Designing a Small Protein Binder Against BosR, One Round of Mutations at a Time

The target is BosR, the oxidative stress regulator protein of Borreliaceae.

Target sequence: MNDNIIDVHSALEKVGITNDPVLLKNLTSELGMKASHSRNRIILYIASNPKEYFTAKEVYNKLIKEIPSLSKATVYNTLNILKERNILKDIKTTDQKETKFYLSLASTIAHFKCNKCNQVHPIQLDDIKDILKDKLGENWETKSIEIIYSGHCNNCYKKDTHNNNNVPDENKEITL

Starting binder, 78 residues: SELAEELRAIFADKSYESLKRFLKFYRRIVRRVRNGKLTKEEMEELIRILEEKGKDESLSAIMRVLAKAFLSFLRQAQ

In silico complex, binder last:
């Protein structure tokens, strides 16, 4: 783990990049939102977040320390507006217990859903859009493409190979 | 200029790191404007890039919105 990631994130908050009222006002105006302190902080958290996936609970738990009056409803409402504006997308874990949000970037991102640990992992795909567009043909206007892999992540595969005498179970090996 | 090249590289970066790079770059430019260390030519160059990128539909929605927000800052500072 890189200990400097936590220090950098905290330093950005202290030096006021999260409190630049002009950037925040201009950003919220472009999003069609009425500016508020809570919404501005939610948007900056998302823009500054080093994690590719995040939950509404993570946003709330981080920001309640700075904004004691913050409601969970304000967090969910803001995230839903960002989904409507195609800034965010969401995906549920395999067990359906958790919704992960992620930024809708121009690059094609696949999602690997682990059926054992219920984690979701981003997979960067090179330039696949043209291939998929060619297969679809000309009668359609594609707005987005989502690719979901299902199986066991490397960590769960490693745990499955830990058995008597550390010999892997050949019937449980993941083929990549 | 070096600033213009850096800003174009940030917009070319399709990874999640581009947002972090954008915010760091924005903060540097704000400091230079406040300290009088951004030349008129550099500011005009950045404005032209941000005008282009705010309309560039190959960019994600968040990057377009950030470009427009940054553009508004620079225009207010002129």
């Amino acid at each position: 783990m890189n200990d400097n990631i936590i220090d950098v994130h905290s330093a950005l908050e202290k030096v006021g990049i999260t409190n630049d009222p002009v950037l925040l006002k201009n950003l919220t105006s472009e999003l069609g939102m009425k500016a508020s302190h809570s919404r501005n902080r939610i948007i900056l958290y998302i823009a500054s977040n080093p994690k590719e996936y995040f939950t509404a609970k993570e946003v709330y738990n981080k920001l309640i320390k700075e904004i004691p009056s913050l409601s969970k409803a304000t967090v969910y409402n803001t995230l839903n507006i960002l989904k409507e504006r195609n800034i965010l997308k969401d995906i549920k874990t395999t067990d359906q217990k958790e919704t992960k949000f992620y930024l809708s970037l121009a690059s094609t991102i696949a999602h690997f859903k682990c059926n054992k640990c219920n984690q979701v992992h981003p997979i960067q795909l090179d330039d696949i859009k043209d291939i998929l567009k060619d297969k679809l043909g000309e009668n359609w206007e594609t707005k987005s493409i989502e690719i979901i892999y299902s199986g066991h992540c490397n960590n769960c595969y490693k745990k499955d190979t830990h058995n008597n005498n550390n010999v892997p179970d050949e019937n449980k090996e993941i083929t990549l | 200029s070096e600033l213009a090249e850096e800003l174009r590289a940030i917009f070319a970066d399709k990874s999640y790191e581009s947002l972090k790079r954008f915010l760091k770059f924005y903060r540097r430019i704000v400091r230079r404007v406040r300290n009088g260390k951004l030349t008129k030519e550099e500011m005009e160059e950045l404005i032209r890039i941000l005008e282009e990128k705010g309309k560039d539909e190959s960019l994600s929605a968040i990057m377009r919105v950030l470009a427009k927000a940054f553009l508004s800052f620079l225009r207010q500072a002129q």

Every structure and every effect described here was computed, not measured; the effects are plausible predictions that no experiment has checked.

The first mutant, made with the starting design as the template, was K20R+S58T. K20, on the binder's helix 2, had no lasting contact with the target, and S58, in a loop, only grazed the target's A106. The pair was predicted to be neutral, so the template stayed as it was. Neither R20 nor T58 made a lasting contact. Elsewhere, the backbone of the binder's K14 lost its hydrogen bond to the target's S107, and Y16 lost its packing against I109. Both mutations were conservative, one keeping a positive charge and the other a hydroxyl, at positions that contributed little, which probably explains the small effect.

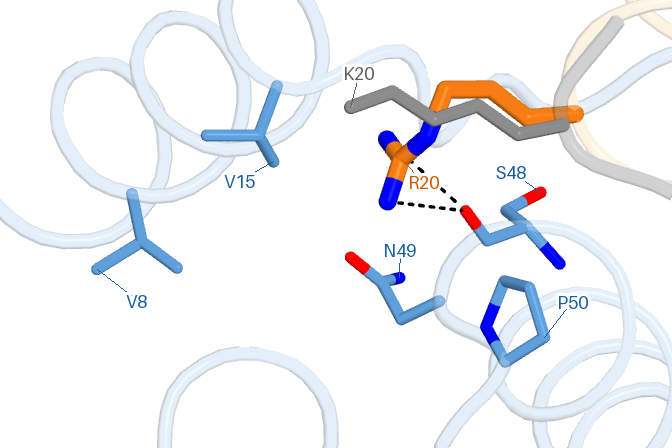
The K20R mutation, with the old side chain in gray, the new one in orange and nearby target residues, including S48, N49 and P50, in blue. Each close-up shows one of several predicted models, with close polar atoms joined by dashes; only those that persist from model to model count as bonds in the text.

The next mutant was S15Y+Y16H, in the loop before helix 2. S15 made only slight contact with the target's L105, while Y16 lay against E52, L105 and I109. Again the change was computed to be neutral, and the template was kept. Y15 now packed on L105, and H16 exchanged the tyrosine's packing for a hydrogen bond to E52. The K14 backbone hydrogen bond to S107 disappeared, while the binder's E57 gained a salt bridge with the target's K143. A likely reading is that the new aromatic ring at 15 made up for the packing lost at 16.

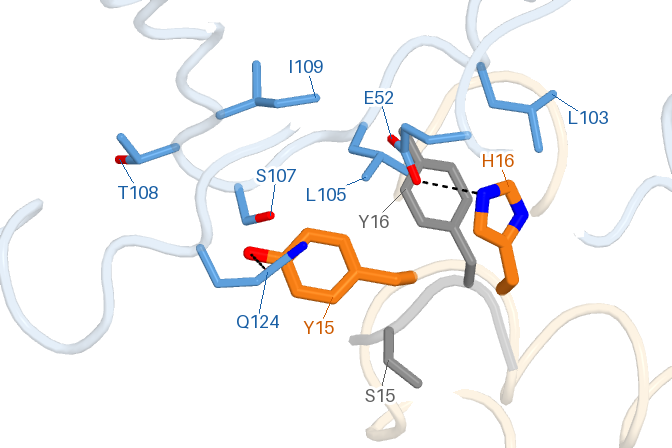
The S15Y and Y16H mutations beside the target's E52, L105 and I109.

L23M+Y26N+V65I followed. L23, on helix 2, lightly touched the target's own L23 along with A47 and S48. Y26, on the same helix, hydrogen-bonded to D20 and packed on D20 and the target's L23. V65, on helix 4, packed on L27 and L31. This mutant neither outperformed nor underperformed the template in silico, which therefore remained in place. M23 reached I17, and I65 packed on L31 and I87, but N26 kept no lasting contact. The binder's V30 and R34 both took up contact with D20, R34 through a salt bridge. These new partners for D20 may have offset the loss of the tyrosine.

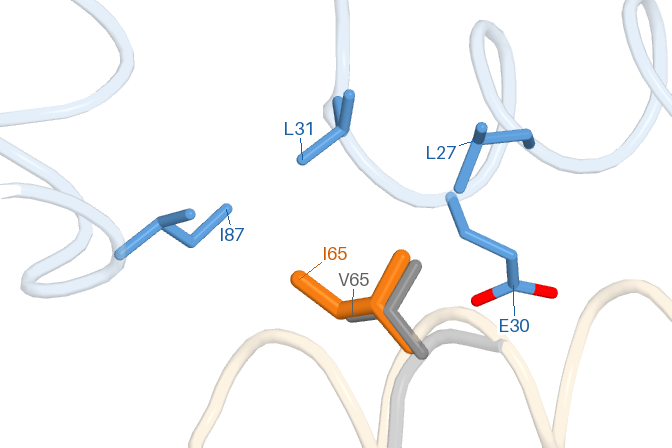
The V65I mutation on helix 4, with the target's L27, L31 and I87.

Two helix 4 positions changed in I62F+K68R. I62 packed on the target's I87 alone, and K68 lay against E30. The mutant was predicted to improve binding, and it became the new template. F62 now packed on L27, I87, L103 and L105, while R68 kept its packing on E30 and added a salt bridge to it. L19 also gained contacts with P50 and L105. The larger aromatic side chain probably covered more of this greasy patch, although the two mutations were not separated. The K14 backbone hydrogen bond to S107 was lost here too, so the prediction could improve without it.

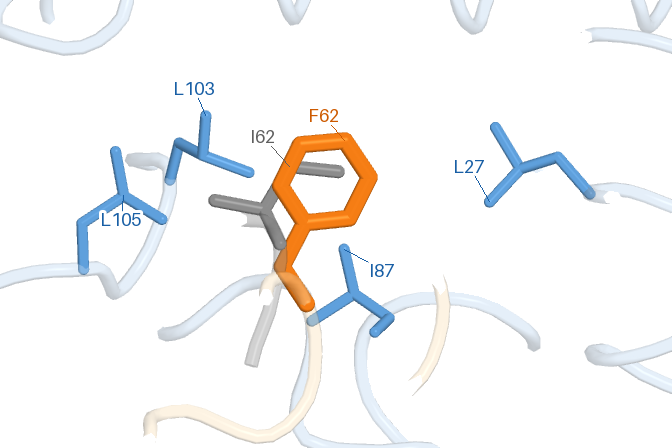
The I62F mutation among the target's L27, I87, L103 and L105.

From this template came R68K+A69F. R68 held its salt bridge to E30, and A69, one residue further along helix 4, packed on N26 and L27 while its backbone hydrogen-bonded to N26. The pair was computed to be strongly unfavorable, and the template was retained. The binder could no longer be placed with confidence, so there were no new contacts to interpret. Lysine had already been modelled at position 68 in the starting design, which makes the bulky phenylalanine the likelier problem: alanine's small side chain sat close to the target there. That remains an inference, since A69F was not tried alone.

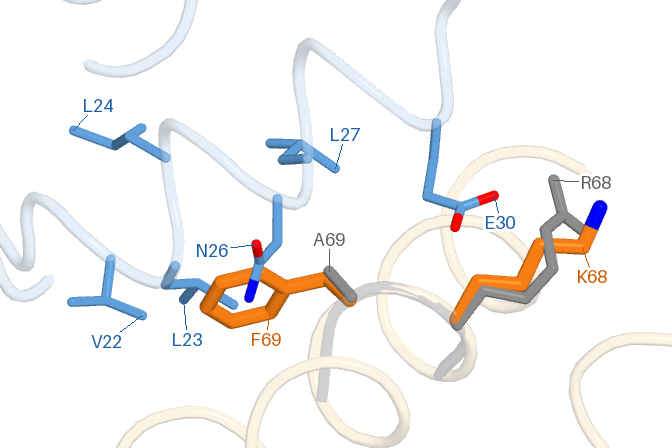
The R68K and A69F mutations laid onto the template's pose, near the target's N26, L27 and E30.

V65Y+F73N also fell on helix 4. V65 packed on L27 and L31, and F73, near the end of the binder, only lightly touched V22 and N26. The modelled interaction got much weaker, and the template did not change. Once more the predicted placement was too uncertain to show what the new residues did. Tyrosine is larger than valine and carries a hydroxyl, while asparagine replaces a greasy ring with a polar group; either change could have hurt, and the result cannot say which.

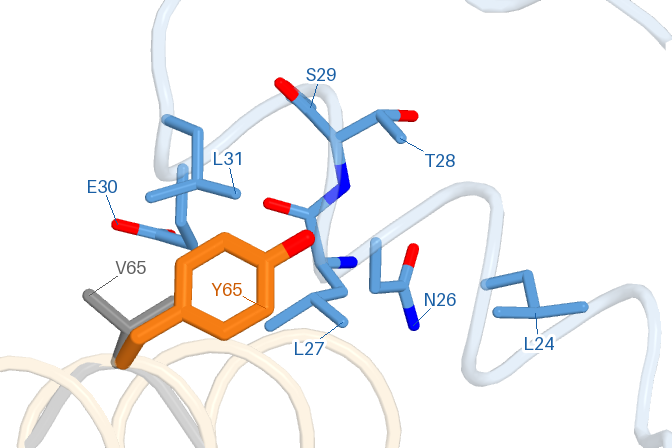
The V65Y mutation laid onto the template's pose, near the target's L27, E30 and L31.

Three positions were altered in Y16F+S60K+R68M. In this template Y16 packed on P50, K51 and L105, and its side chain hydrogen-bonded to the backbone of L103. S60, at the end of a loop, packed on L105, and R68 paired with E30. The mutant was predicted to be severely deleterious, leaving the template in force. No reliable pose emerged. Phenylalanine has no hydroxyl for a hydrogen bond, and methionine has no charge to offer E30, so lost polar contacts are a reasonable suspicion, but the share of each mutation is unknown.

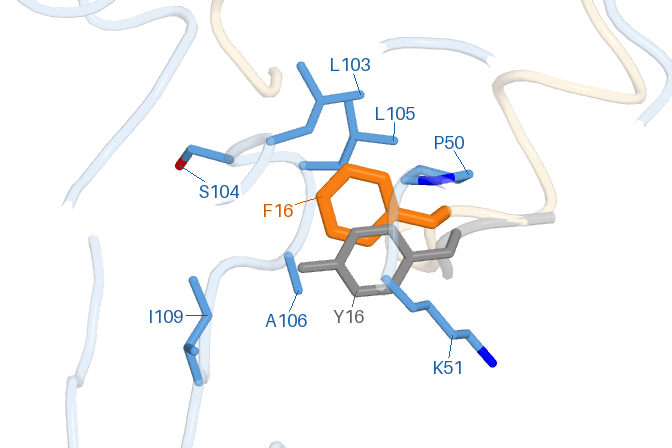
The Y16F mutation laid onto the template's pose, near the target's P50, K51, L103 and L105.

L23I+V65A+L66F came next. L23 brushed the target's I17 and L23, V65 packed on L27 and L31, and L66, its neighbor on helix 4, packed on L27. The mutant greatly underperformed in silico, and the template stood. Here a pose could be read, and it had shifted. I23 packed on A47, A65 on E30 and L31, and F66 on the target's L23 and L27, but F62 lost L105 and L19 lost P50. Each mutated residue still had a contact, so the penalty seems to lie in the altered fit as a whole, perhaps because shrinking one side chain and enlarging the next disturbed the packing.

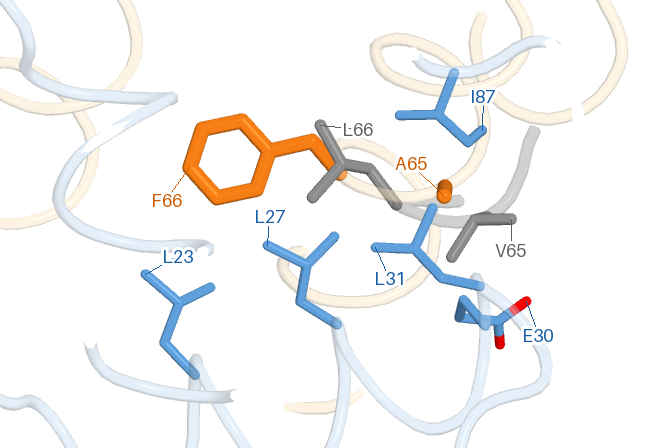
The V65A and L66F mutations, with the target's L23, L27, E30 and L31.

L23I appeared again in L23I+F62N+F73Y. L23 and F73 made only light contacts, the first with I17 and L23 of the target and the second with V22 and N26, whereas F62 packed on L27, I87, L103 and L105. Binding was predicted to be badly impaired, and the template was unchanged. The pose was lost along with the contacts. Asparagine is small and polar, a poor match for four greasy target residues, so F62N is a plausible main cause, though not a proven one.

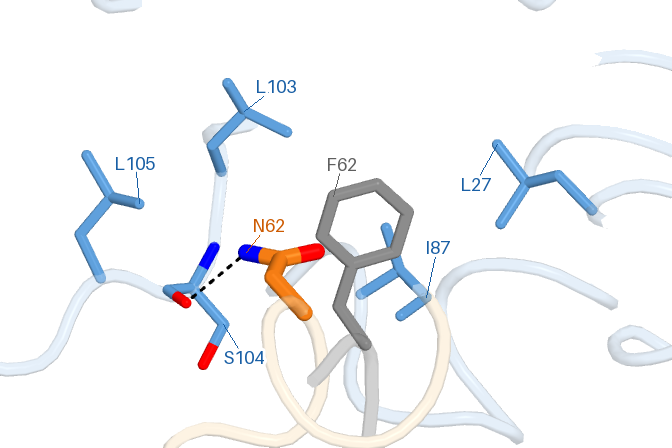
The F62N mutation near the target's L27, I87, L103 and L105.

In Y26W+E57D, Y26 was the residue with more to lose: it hydrogen-bonded to D20 and packed on D20 and the target's L23. E57, in a loop, barely reached K143. The pair was computed to be unfavorable, and the template was kept. W26 still packed on L23 but no longer touched D20, D57 had no lasting contact, and L19 lost both P50 and L105. The missing D20 contact is a likely contributor. Y26N had lost it too without penalty, but there V30 and R34 had picked up D20 instead.

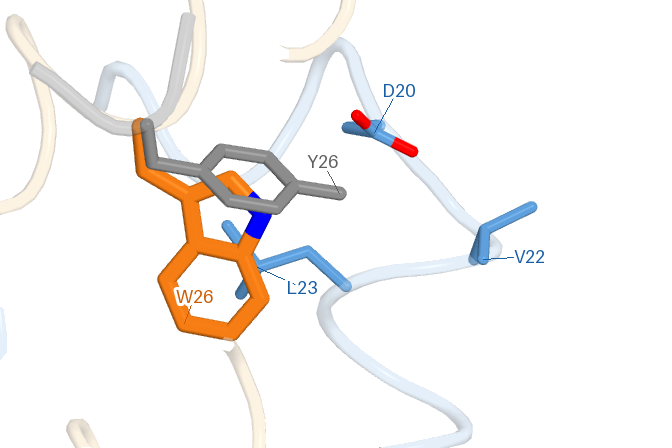
The Y26W mutation beside the target's D20, V22 and L23.

Y16M+E57V+Q76T returned to the loop tyrosine, with its packing on P50, K51 and L105 and its hydrogen bond to the backbone of L103. E57 and Q76 made only slight contacts, with K143 and with V22 and N26 respectively. The mutant was predicted to be deleterious, so the template carried on. M16 kept P50 and L105 but lost K51 and the hydrogen bond, V57 and T76 touched nothing lastingly, and F62 let go of L105. Methionine can fill space but has no hydroxyl, which fits the weaker prediction.

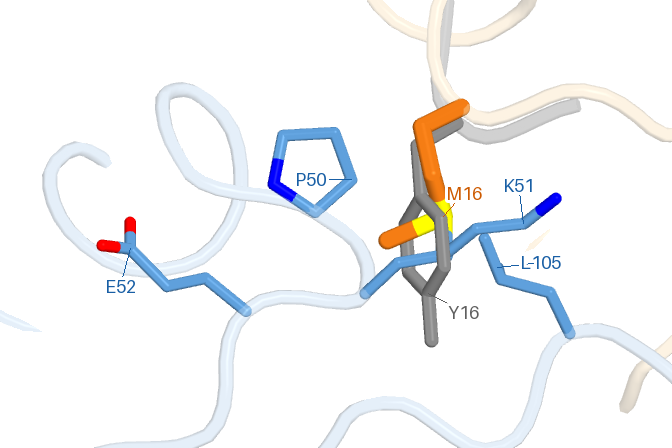
The Y16M mutation, with the old binder laid onto the new pose, near the target's P50, K51 and L105.

Then came L23F+R27E+S72T. L23 only skimmed I17 and L23 of the target, R27 on helix 2 had no lasting contact, and S72 on helix 4 packed on N26. This mutant outperformed the template in silico and replaced it. F23 packed firmly on I17, L23 and A47, E27 packed on G16, and T72 kept its contact with N26. The larger aromatic surface at 23 is the most visible gain. E27 came with a reservation, because its negative charge sat close to that of D20, and the three effects were not separated.

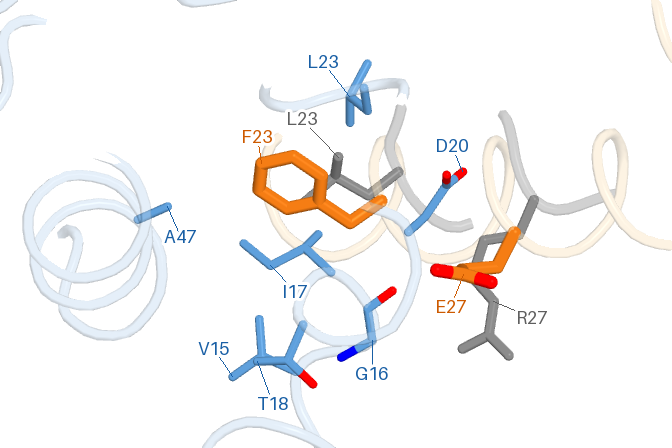
The L23F and R27E mutations among the target's G16, I17, D20, L23 and A47.

E27A+V65Q+F73V was built on that new template. E27 packed on G16 near D20, V65 packed on L27 and L31, and F73 lightly touched V22 and N26. The modelled interaction became far weaker, and the template held. No confident placement was left to examine. Glutamine puts a polar amide where valine had faced two leucines, a likely source of trouble, but the other two mutations may have contributed.

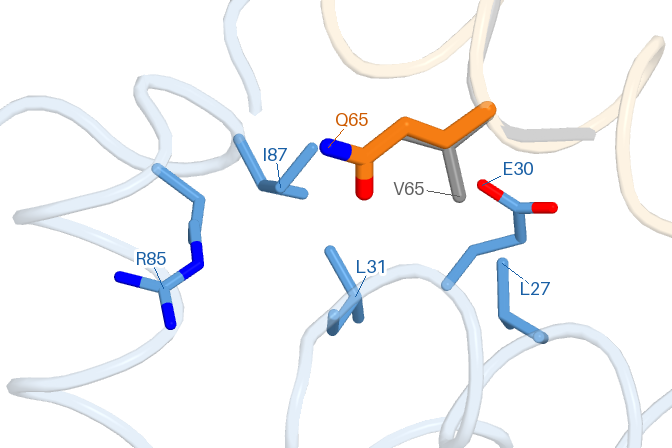
The V65Q mutation laid onto the template's pose, near the target's L27, L31 and I87.

S18V+K20R changed two helix 2 residues that had no lasting contact with the target. The mutant was predicted to be beneficial and became the template. V18 now lightly touched L105, and R20 grazed G16 and I17. Elsewhere, the K14 backbone formed a hydrogen bond to Q124, and Y16 packed on T108. The direct contacts were too slight to explain the gain by themselves. K20R had been neutral alongside S58T, which hints at S18V, but that earlier test used a different template.

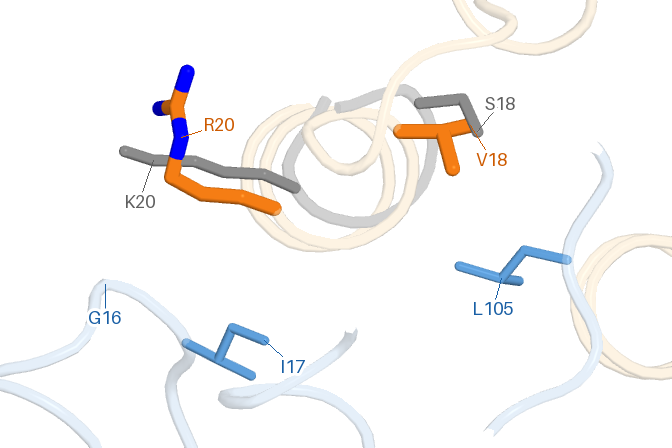
The S18V and K20R mutations near the target's G16, I17 and L105.

K24R+F73I was tested against this design. K24, on helix 2, slightly touched G16, and F73 did the same with V22 and N26. The pair was computed to be unfavorable, and the template was not replaced. R24 touched G16 as lightly as before, while I73 actually packed on V22, L23 and N26. The losses were elsewhere: K14 to Q124, Y16 to T108, and a hydrogen bond from E27 to T18. The local contacts do not show why these were lost.

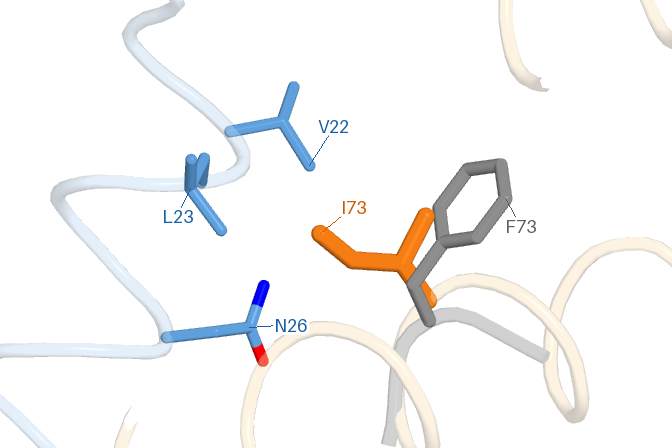
The F73I mutation with the target's V22, L23 and N26.

The best design was therefore the S18V+K20R mutant, which also carried I62F, K68R, L23F, R27E and S72T. It was predicted to be far better than the starting design.

Final binder: SELAEELRAIFADKSYEVLRRFFKFYERIVRRVRNGKLTKEEMEELIRILEEKGKDESLSAFMRVLARAFLTFLRQAQ

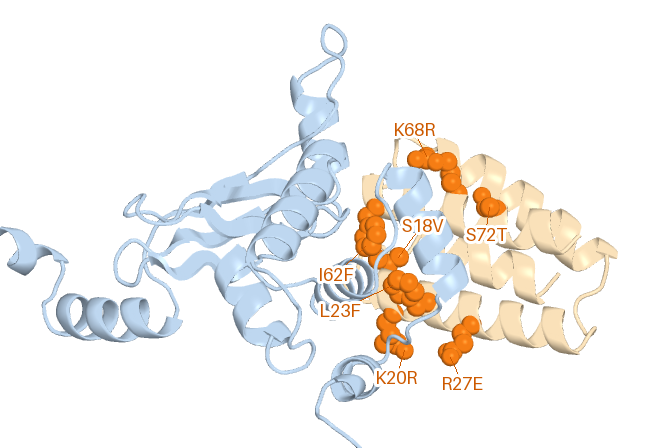
The whole final complex, with the target in pale blue, the binder in pale orange and the side chains that differ from the start as orange spheres.

The predictions favor a binder that meets this target with two helices and a loop. On helix 4, position 62 calls for a large greasy side chain, with phenylalanine favored, to cover L27, I87 and L103; asparagine there was part of a failed mutant. Position 65 suits a mid-sized aliphatic residue: valine was kept and isoleucine was tolerated, while alanine, tyrosine and glutamine all appeared in strongly unfavorable combinations. Position 69 is best left small, and position 68 positively charged, facing E30. F73 is best kept despite its light contacts, since every mutant that replaced it did worse, though never as a single change.

On helix 2, phenylalanine at 23 is favored against I17, L23 and A47; methionine was neutral, and isoleucine appeared only in mutants that did much worse. Tyrosine at 26 serves D20 and L23 together, and a substitute probably needs another residue to take over D20. In the loop, position 16 favors an aromatic side chain that can also hydrogen-bond: histidine was tolerated, whereas phenylalanine and methionine came with losses. What to avoid, above all, is polar or poorly sized side chains facing the target's leucines, and the loss of the positive charge opposite E30. Because the mutations were nearly always tested together, these are leanings to be checked one change at a time.